# Substitutions in an antibody Fv modelled against a PilZ domain

The target was the PilZ domain of mannuronan synthase from Pseudomonas aeruginosa.

Target sequence: QRQFARVKLPARIRYIGANREGVDARLLDLSAGGFAFTASGAPIQPGDLYKGKLLFQVDSISFSLEVEFQVRSVDPASRRVGCEFQNLKPREVAALRYLIT

Starting Fv, numbered sequentially along each chain: VH: EVQLLESGGGLVQPGGSLRLSCAASGFTLSVNRMSWVRQAPGKGLEWVSSIGRNGTWIYYADSVKGRFTISRDNSKNTLYLQMNSLRAEDTAVYYCARDYIDEENFHIFMRVWGQGTTVTVSS VL: QAVLTQPASLSASPGASASLTCTLRSGIDVDLYSVYWYQQKPGSPPQYLLRYLFDSDKQQGSGVPSRFSGSKDASANAGILLISGLQSEDEADYYCMIRDSNGTVFGGGTKLTVL

Folding the sequences together gives this model.
Amino acid sequence: QRQFARVKLPARIRYIGANREGVDARLLDLSAGGFAFTASGAPIQPGDLYKGKLLFQVDSISFSLEVEFQVRSVDPASRRVGCEFQNLKPREVAALRYLIT
Amino acid sequence: EVQLLESGGGLVQPGGSLRLSCAASGFTLSVNRMSWVRQAPGKGLEWVSSIGRNGTWIYYADSVKGRFTISRDNSKNTLYLQMNSLRAEDTAVYYCARDYIDEENFHIFMRVWGQGTTVTVSS
Amino acid sequence: QAVLTQPASLSASPGASASLTCTLRSGIDVDLYSVYWYQQKPGSPPQYLLRYLFDSDKQQGSGVPSRFSGSKDASANAGILLISGLQSEDEADYYCMIRDSNGTVFGGGTKLTVL
């Protein structure tokens, strides 16, 4: 169930991927429930769980948030990866929703 | 005691091929992210290629994609850069580097560098 | 269009400060990137100095003196390496670096001369 609008804003995700490789990628979009990015060459598949740091900018103010997320989809042609936040605390969801809308 | 030693540089004609080696000592190469960086005479640093842990994450700069291949031989603890279809602009000192991955802070940087090997592409 | 632009040279006196800039091209926002800095002395490979994302997310390289520090000038879209109390041994080439889409981009480098 999608509860939050996805927005396009300056944002990046940094996480430790498969085989403990570091990934640092620009987001395609961000919502209070998840995000999407392009997995340029990274081994990644639906069901994968990662911890990472979300970086985003609203009105020229930069924010960072430590997140846990699950990969929900990987488009093999475009390499678009769709992710859902896991175990984000209610105040973190509320704060993120407030900041990006 | 952690050391990287590049070899295999030399003079080669345009269109030729050359394989660079980077012998690692003091650590196990196969469980580390490794990079090649080059520096043309009197110029700055240019990243060339990286290979991740387990060899499944491989990246190339656009300027070398399709011509260069990064690989490694775990039994020899050695990183390779196969360079094909060489051009004059590939003339440079080639460094190999061991990347450090800070998983707590989610960043990667080239911590240990070799001394470099020189490739000259000239008629 | 270069992704990272550094001035080719900079001179400063011993004991003074030098401010080295690393400007990201339009469309790439410095505030979202860790800016890494490397020092290279003649005849030697580069050495990692430090990185800076913002004040609560920065890291000094092992053995790098505290007179080296990083910052950003968001209005100029630039990372900054500040070297205070300049010493003759600080004369070197300095490179900035960012990571993007699992690739690595270096600036063109700044030659710092200590006169």
């Amino acid at each position: 169930q999608r509860q939050f609008a996805r927005v396009k804003l300056p944002a990046r995700i940094r996480y430790i991927g498969a085989n403990r490789e570091g990934v640092d990628a620009r987001l395609l979009d961000l919502s209070a429930g998840g995000f999407a990015f392009t997995a340029s060459g990274a081994p990644i598949q639906p069901g994968d769980l990662y911890k990472g740091k979300l970086l985003f900018q609203v009105d020229s103010i930069s924010f960072s948030l430590e997140v846990e997320f699950q990969v929900r989809s990987v488009d093999p042609a475009s390499r678009r990866v769709g992710c859902e936040f896991q175990n984000l605390k209610p105040r973190e969801v509320a704060a993120l929703r407030y900041l990006i809308t | 005691e952690v050391q990287l030693l590049e070899s295999g540089g030399g003079l080669v004609q345009p269109g030729g091929s050359l394989r660079l080696s980077c012998a690692a000592s003091g650590f196990t190469l196969s469980v580390n992210r490794m990079s090649w960086v080059r520096q043309a005479p009197g110029k700055g640093l240019e990243w060339v290629s990286s290979i991740g842990r387990n060899g499944t994450w491989i990246y190339y700069a656009d300027s070398v994609k399709g011509r260069f291949t990064i690989s490694r031989d775990n039994s020899k603890n050695t990183l390779y850069l196969q360079m094909n279809s060489l051009r004059a602009e590939d003339t440079a000192v080639y460094y190999c580097a061991r990347d450090y991955i800070d998983e707590e802070n989610f960043h990667i940087f080239m911590r240990v560098w070799g001394q470099g090997t020189t490739v000259t592409v000239s008629s | 269009q270069a992704v990272l632009t550094q001035p080719a040279s900079l001179s400063a006196s011993p004991g003074a400060s030098a401010s080295l800039t690393c400007t990201l091209r339009s469309g790439i926002d410095v505030d979202l990137y860790s800016v890494y800095w490397y020092q290279q002395k003649p005849g030697s490979p580069p050495q990692y100095l430090l990185r800076y994302l913002f004040d609560s997310d920065k890291q000094q390289g092992s053995g790098v003196p505290s007179r080296f520090s990083g910052s950003k000038d968001a209005s100029a879209n630039a990372g900054i390496l500040l070297i205070s109390g300049l010493q003759s041994e600080d004369e070197a080439d300095y490179y900035c670096m960012i990571r993007d889409s699992n690739g690595t981009v270096f600036g063109g480098g700044t030659k710092l001369t200590v006169l």

All structures and binding outcomes described here were predictions, unsupported by experimental measurement.

## Trial 1: VH W57→Y

Computed binding went up slightly with VH W57→Y in CDR-H2, and this variant became the reference, the best design so far. Tyrosine kept the packing against target E21, V23, A42 and P43, gave up G17, and hydrogen-bonded to the A18 backbone. A smaller ring bearing a hydroxyl may have suited this partly polar patch.

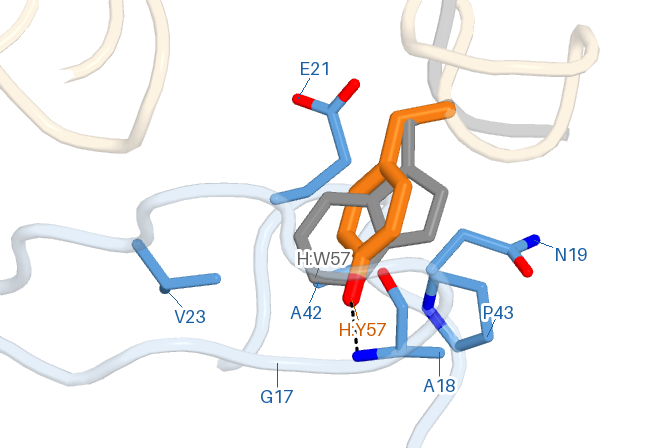
VH W57→Y, with the old side chain gray, the new one orange, and target residues including A18, E21 and P43 blue. In every panel, a dashed line is a polar contact in that particular model; the text follows the consensus of the predictions, so the two can differ.

## Trial 2: VH F106→L

VH F106→L in CDR-H3 ranked worse and was discarded. Phenylalanine had lain across target R14, Y15, I16, G52 and K53, whereas leucine reached only R14 and I16, and the pose shifted. A flat ring probably covered these strands better than a branched chain.

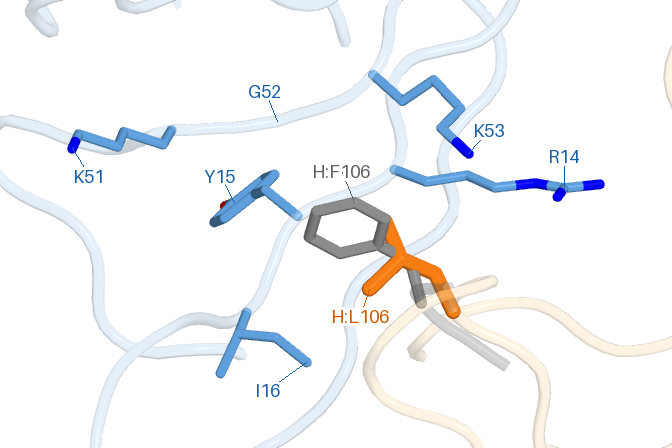
VH F106→L beside target R14, Y15, I16, G52 and K53.

## Trial 3: VH Y57→T, VH H107→T and VL N102→V

Combining VH Y57→T, VH H107→T and VL N102→V left computed binding about the same, and the reference stood. Of the tyrosine's partners, VH T57 retained only target E21. VH T107 packed against target R14 in place of a hydrogen bond, and VL V102 exchanged a bond to the target D24 backbone for contact with S40. New packing of VH I101 against target I16 and R20 may have offset the losses.

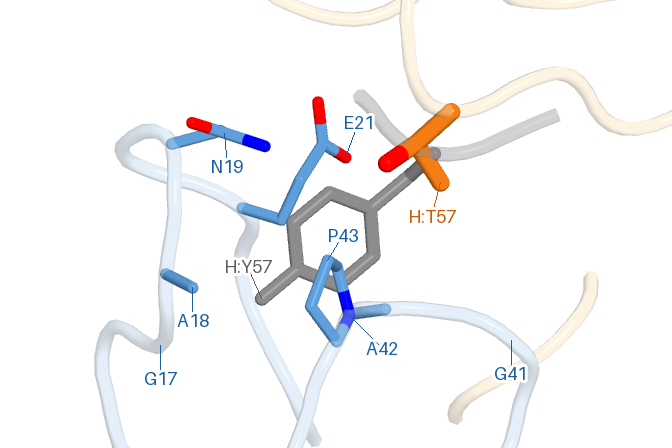
VH Y57→T near target A18, E21, A42 and P43.

## Trial 4: VL D100→S

VL D100→S in CDR-L3 was predicted to impair binding severely and was rejected. The aspartate had only grazed target R12 and R26, yet the serine variant could not be placed reliably. Attraction to these arginines may have mattered, although such slight contacts did not explain so large a loss.

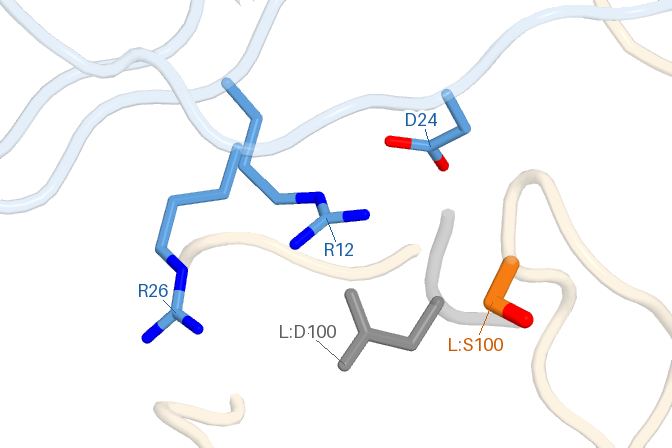
VL D100→S with target R12, D24 and R26.

## Trial 5: VH E103→D and VH H107→W

The CDR-H3 pair VH E103→D and VH H107→W ranked far worse and was dropped. VH E103 had packed against target I16 and formed a salt bridge with R20, while VH H107 had hydrogen-bonded to target R14. No dependable pose emerged; the shorter acid, the bulkier ring or both could have been responsible.

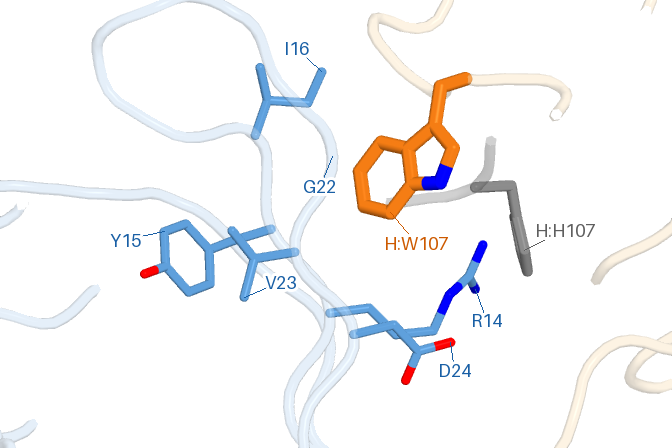
VH H107→W near target R14, I16 and G22, with the old binder laid onto the new pose.

## Trial 6: VH R53→N

VH R53→N in CDR-H2 was computed to be roughly neutral and was not adopted. Arginine had made backbone-mediated hydrogen bonds with target R20 and E21, but brought its positive charge close to R20. Asparagine bonded to the target N19 backbone instead. Relief of repulsion perhaps balanced the lost contacts.

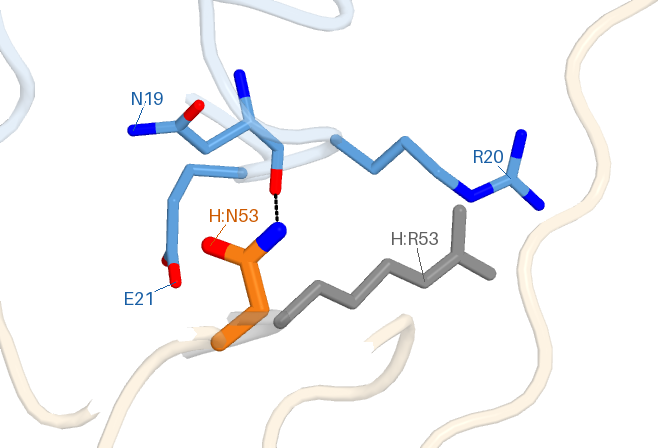
VH R53→N beside target N19, R20 and E21.

## Trial 7: VH T56→R, VH F106→L and VL S101→D

Computed binding went down with VH T56→R, VH F106→L and VL S101→D, so the reference was retained. VH R56 lost threonine's packing against target N19 and P43, and VH L106 no longer reached target I16. VL D101 gained a salt bridge with target R12. The leucine had already been unfavorable alone, making it a plausible contributor.

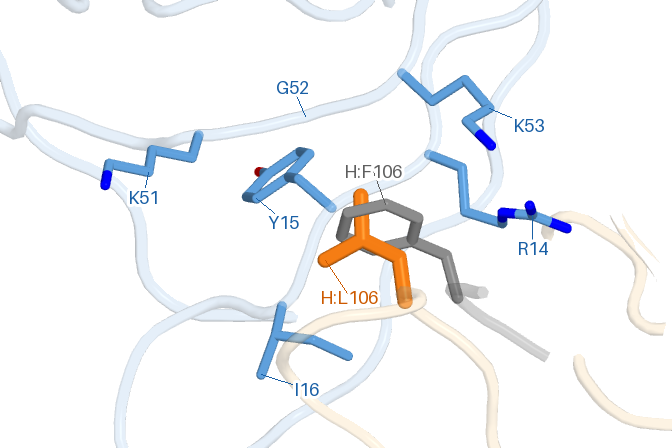
VH F106→L among target R14, Y15, I16 and K53.

## Trial 8: VH E103→Y

VH E103→Y was predicted to improve binding and entered the reference. Tyrosine gave up the salt bridge with target R20, but still packed against I16 and R20 and hydrogen-bonded to the R20 backbone. VH N105 also gained a bond to target K53. An aromatic face against the isoleucine and the arginine's aliphatic stem apparently outweighed charge pairing.

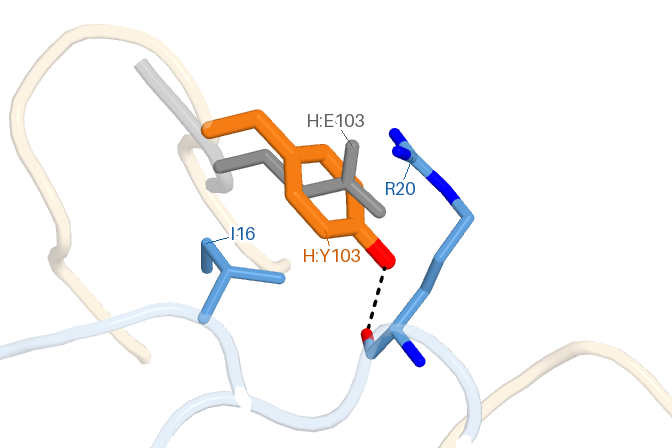
VH E103→Y with target I16 and R20.

## Trial 9: VH F106→T

With VH F106→T, computed binding went down sharply, and phenylalanine was kept. Its ring had spanned target R14, Y15, I16, K51 and G52, while the threonine variant had no reliable placement. A small polar side chain presumably could not cover this surface.

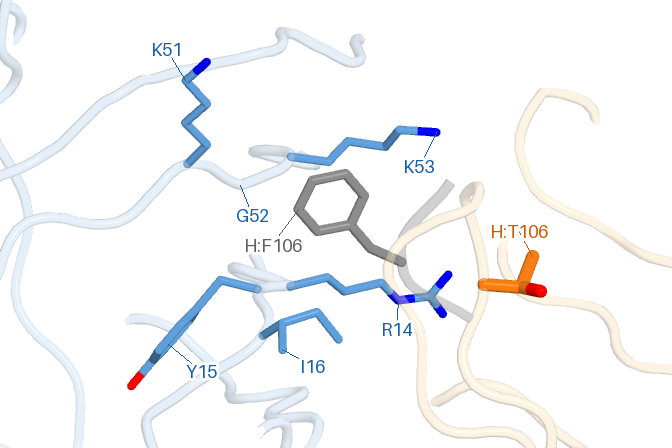
VH F106→T near target R14, Y15, I16, K51 and G52.

## Trial 10: VH R33→Y, VH R53→Y and VL Y33→G

Together, VH R33→Y, VH R53→Y and VL Y33→G were computed to be strongly unfavorable and were discarded. In the reference, VH R33 in CDR-H1 formed a salt bridge with target E21, VH R53 engaged target N19 to E21, and VL Y33 in CDR-L1 hydrogen-bonded to target R12 and R26. The new pose was uncertain, and no single substitution could be blamed.

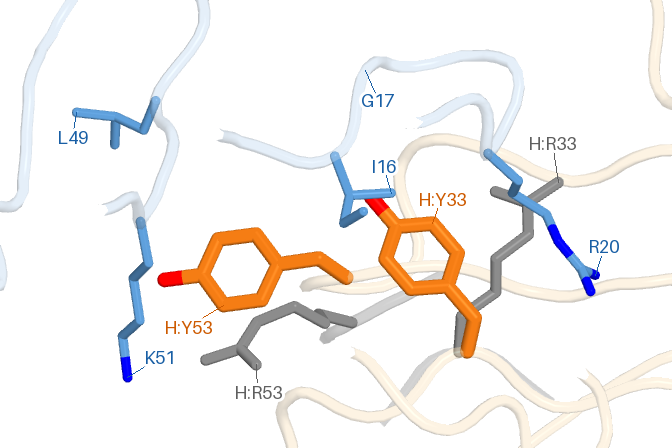
VH R53→Y and VH R33→Y near target I16, R20 and K51, with the old binder laid onto the new pose.

## Trial 11: VH Y57→W

The reversion VH Y57→W ranked far worse, so tyrosine stayed. Tryptophan kept the packing against target E21, A42 and P43 and added V23, but hydrogen bonds from other binder residues to target K53, R14 and Q57 disappeared. Local contacts did not explain why the gap was so much larger than in trial 1; the cost of the bigger ring may have depended on VH Y103.

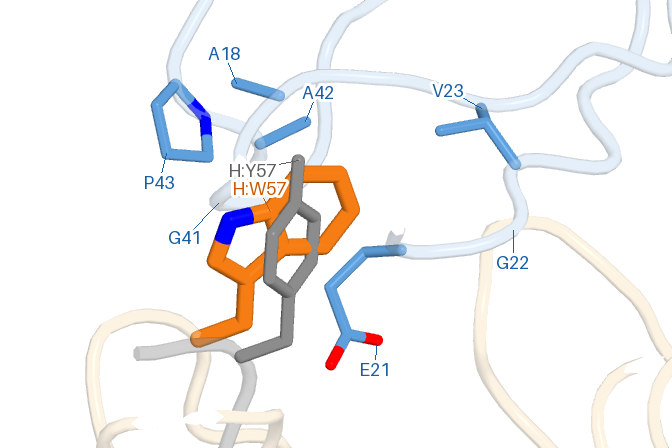
VH Y57→W beside target E21, V23, A42 and P43.

## Trial 12: VH F106→Q

VH F106→Q was predicted to impair binding greatly and was rejected. The ring's packing across the target strands bearing Y15 and G52 gave way to an uncertain pose. As with leucine and threonine, the result suggested a need for a broad aromatic face.

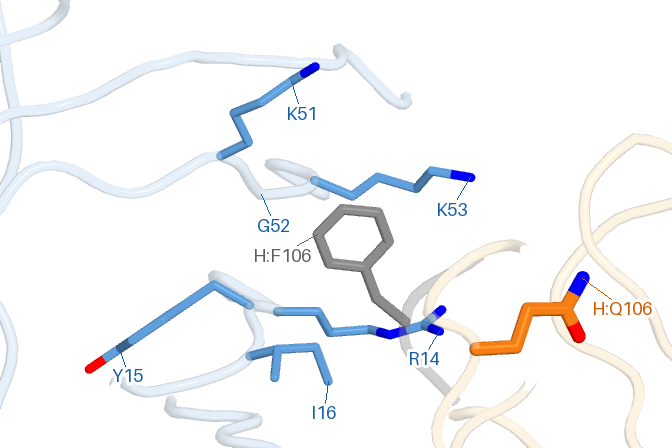
VH F106→Q with target R14 to I16 and K51 to K53.

## Trial 13: VL S101→I

VL S101→I in CDR-L3 ranked far worse and was set aside. Serine had rested against target A25, and no trustworthy complex was obtained with isoleucine. A bulky, branched hydrophobic group may have fitted poorly in these polar surroundings.

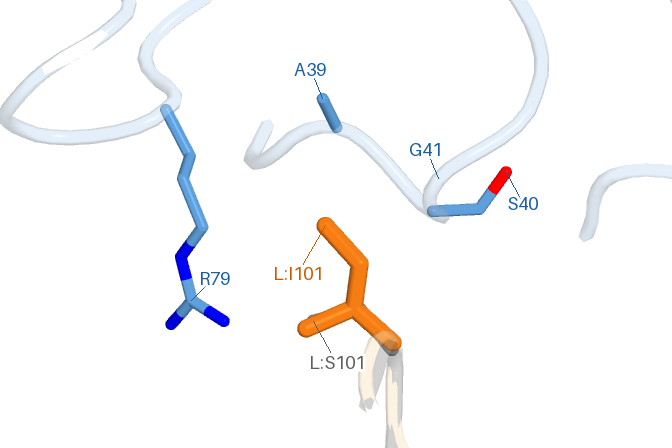
VL S101→I near target A39, S40, G41 and R79, with the old binder laid onto the new pose.

## Trial 14: VL S101→D and VL T104→F

Computed binding went up with VL S101→D and VL T104→F, and both were carried forward. VL D101 left target A25 and only brushed R12, D24 and S40, while neither residue at VL position 104 made steady contact. Direct contacts thus explained little. New hydrogen bonds elsewhere, including VL S34 to target R14 and VH Y59 to target E21, suggested an indirect effect.

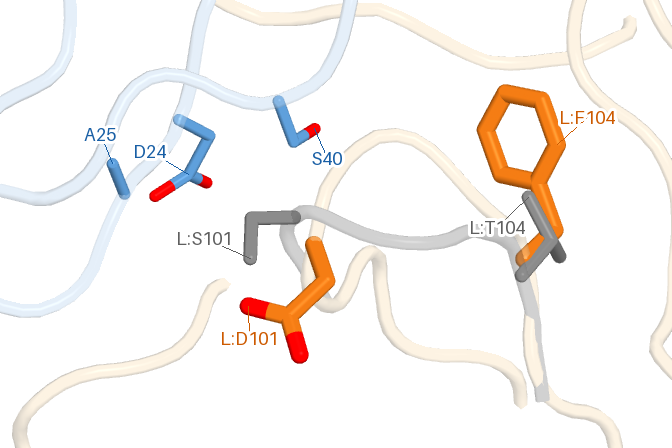
VL S101→D and VL T104→F with target D24, A25 and S40.

## Trial 15: VH N54→S

VH N54→S in CDR-H2 was computed to be unfavorable and was not kept. Serine hydrogen-bonded to target N19, which asparagine had scarcely reached. However, VH T56 lost its own bond to that residue, VH Y59 its bond to target E21, and VH F106 its packing against target R14. The local gain seemed to cost more elsewhere.

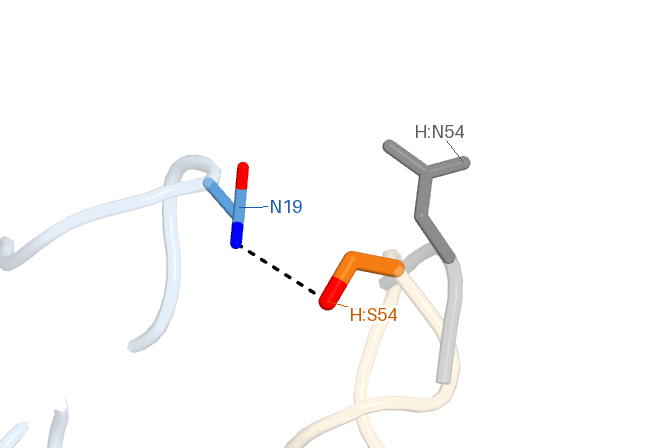
VH N54→S beside target N19.

## Trial 16: VH N105→T, VL D31→G and VL R99→Q

The variant with VH N105→T, VL D31→G and VL R99→Q ranked better and became the reference. VH T105 remained marginal near target K53, and VL G31 bonded to target S62 through its backbone, replacing aspartate's bond. VL Q99 still lay against target D24 but lost the bond to the G22 backbone. These contacts offered no clear explanation, and no substitution was isolated.

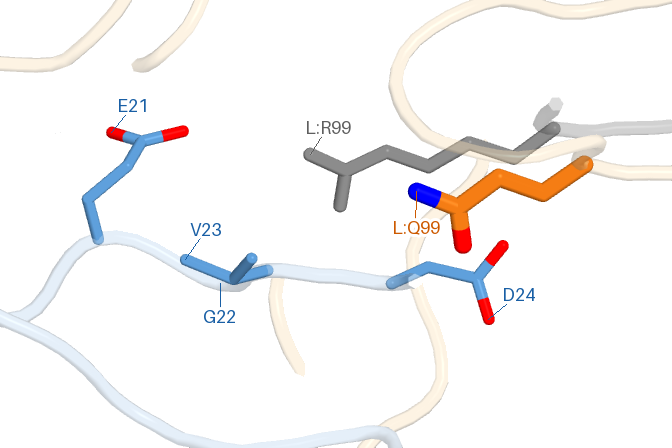
VL R99→Q near target E21, G22, V23 and D24.

## Trial 17: VL D29→Y

VL D29→Y in CDR-L1 was computed to be favorable and was adopted. Aspartate had touched only target Q57, whereas tyrosine also reached P10. Aromatic rings pack well against proline, which probably accounted for the gain.

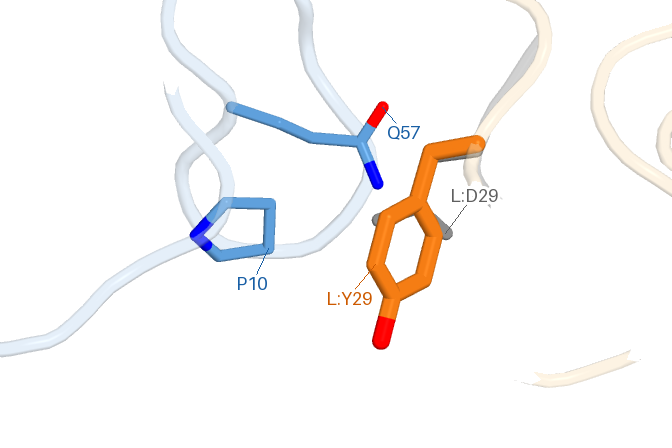
VL D29→Y with target P10 and Q57.

## Trial 18: VL Y33→F and VL Q99→R

VL Y33→F with the reversion VL Q99→R ranked slightly better, and both were retained. VL F33 still packed against target R12 without the hydroxyl's hydrogen bond, and VL R99 recovered its bond to the target G22 backbone. The small gain could not be assigned to either alone.

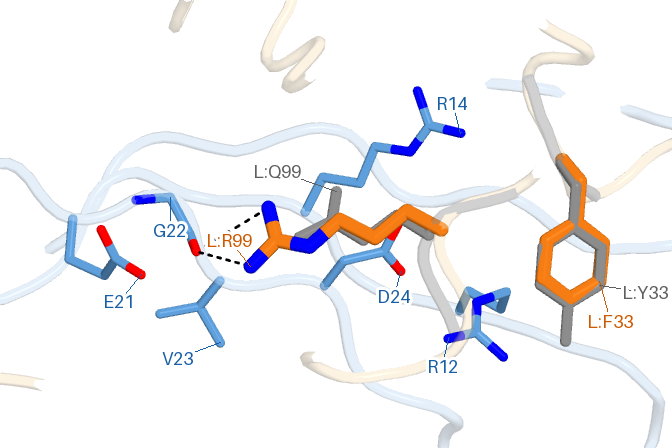
VL Q99→R and VL Y33→F near target R12, G22 and D24.

## The resulting design

The design from trial 18 was the best overall, with far better predicted binding than the start and a confidently modelled interface. It carried W57→Y, E103→Y and N105→T in VH, and D29→Y, D31→G, Y33→F, S101→D and T104→F in VL.

Final sequence: VH: EVQLLESGGGLVQPGGSLRLSCAASGFTLSVNRMSWVRQAPGKGLEWVSSIGRNGTYIYYADSVKGRFTISRDNSKNTLYLQMNSLRAEDTAVYYCARDYIDYETFHIFMRVWGQGTTVTVSS VL: QAVLTQPASLSASPGASASLTCTLRSGIYVGLFSVYWYQQKPGSPPQYLLRYLFDSDKQQGSGVPSRFSGSKDASANAGILLISGLQSEDEADYYCMIRDDNGFVFGGGTKLTVL

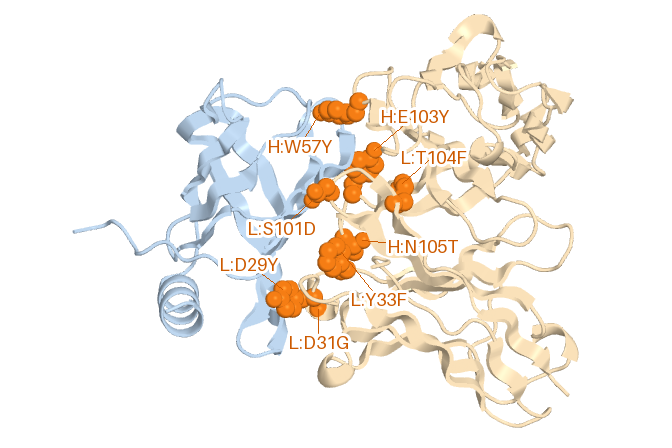
The final complex, with the target pale blue, the binder pale orange, and side chains differing from the start as orange spheres.

## What the predictions favored

The predictions favored aromatic side chains across the target's strands and adjoining loops. VH F106 covered target R14 to I16 and K51 to K53 and outranked every replacement tried. Tyrosine was preferred at VH 103 against target I16 and R20, at VL 29 against target P10, and, over tryptophan, at VH 57 against target E21, A42 and P43. VL L32, never varied, supplied hydrophobic packing around target P10, L55 and F56.

Complementary charges accompanied this packing. VL D100 and D101 paired with target R12, VL D57 with target K53, and VH R33 with target E21, although only VL D100 was tested by replacing it alone.

The predictions argued against non-aromatic residues at VH 106, loss of the acid at VL 100, isoleucine at VL 101, serine at VH 54, and tryptophan at VH 57 alongside VH Y103. Overall, they favored extending aromatic coverage while keeping acidic side chains near target R12.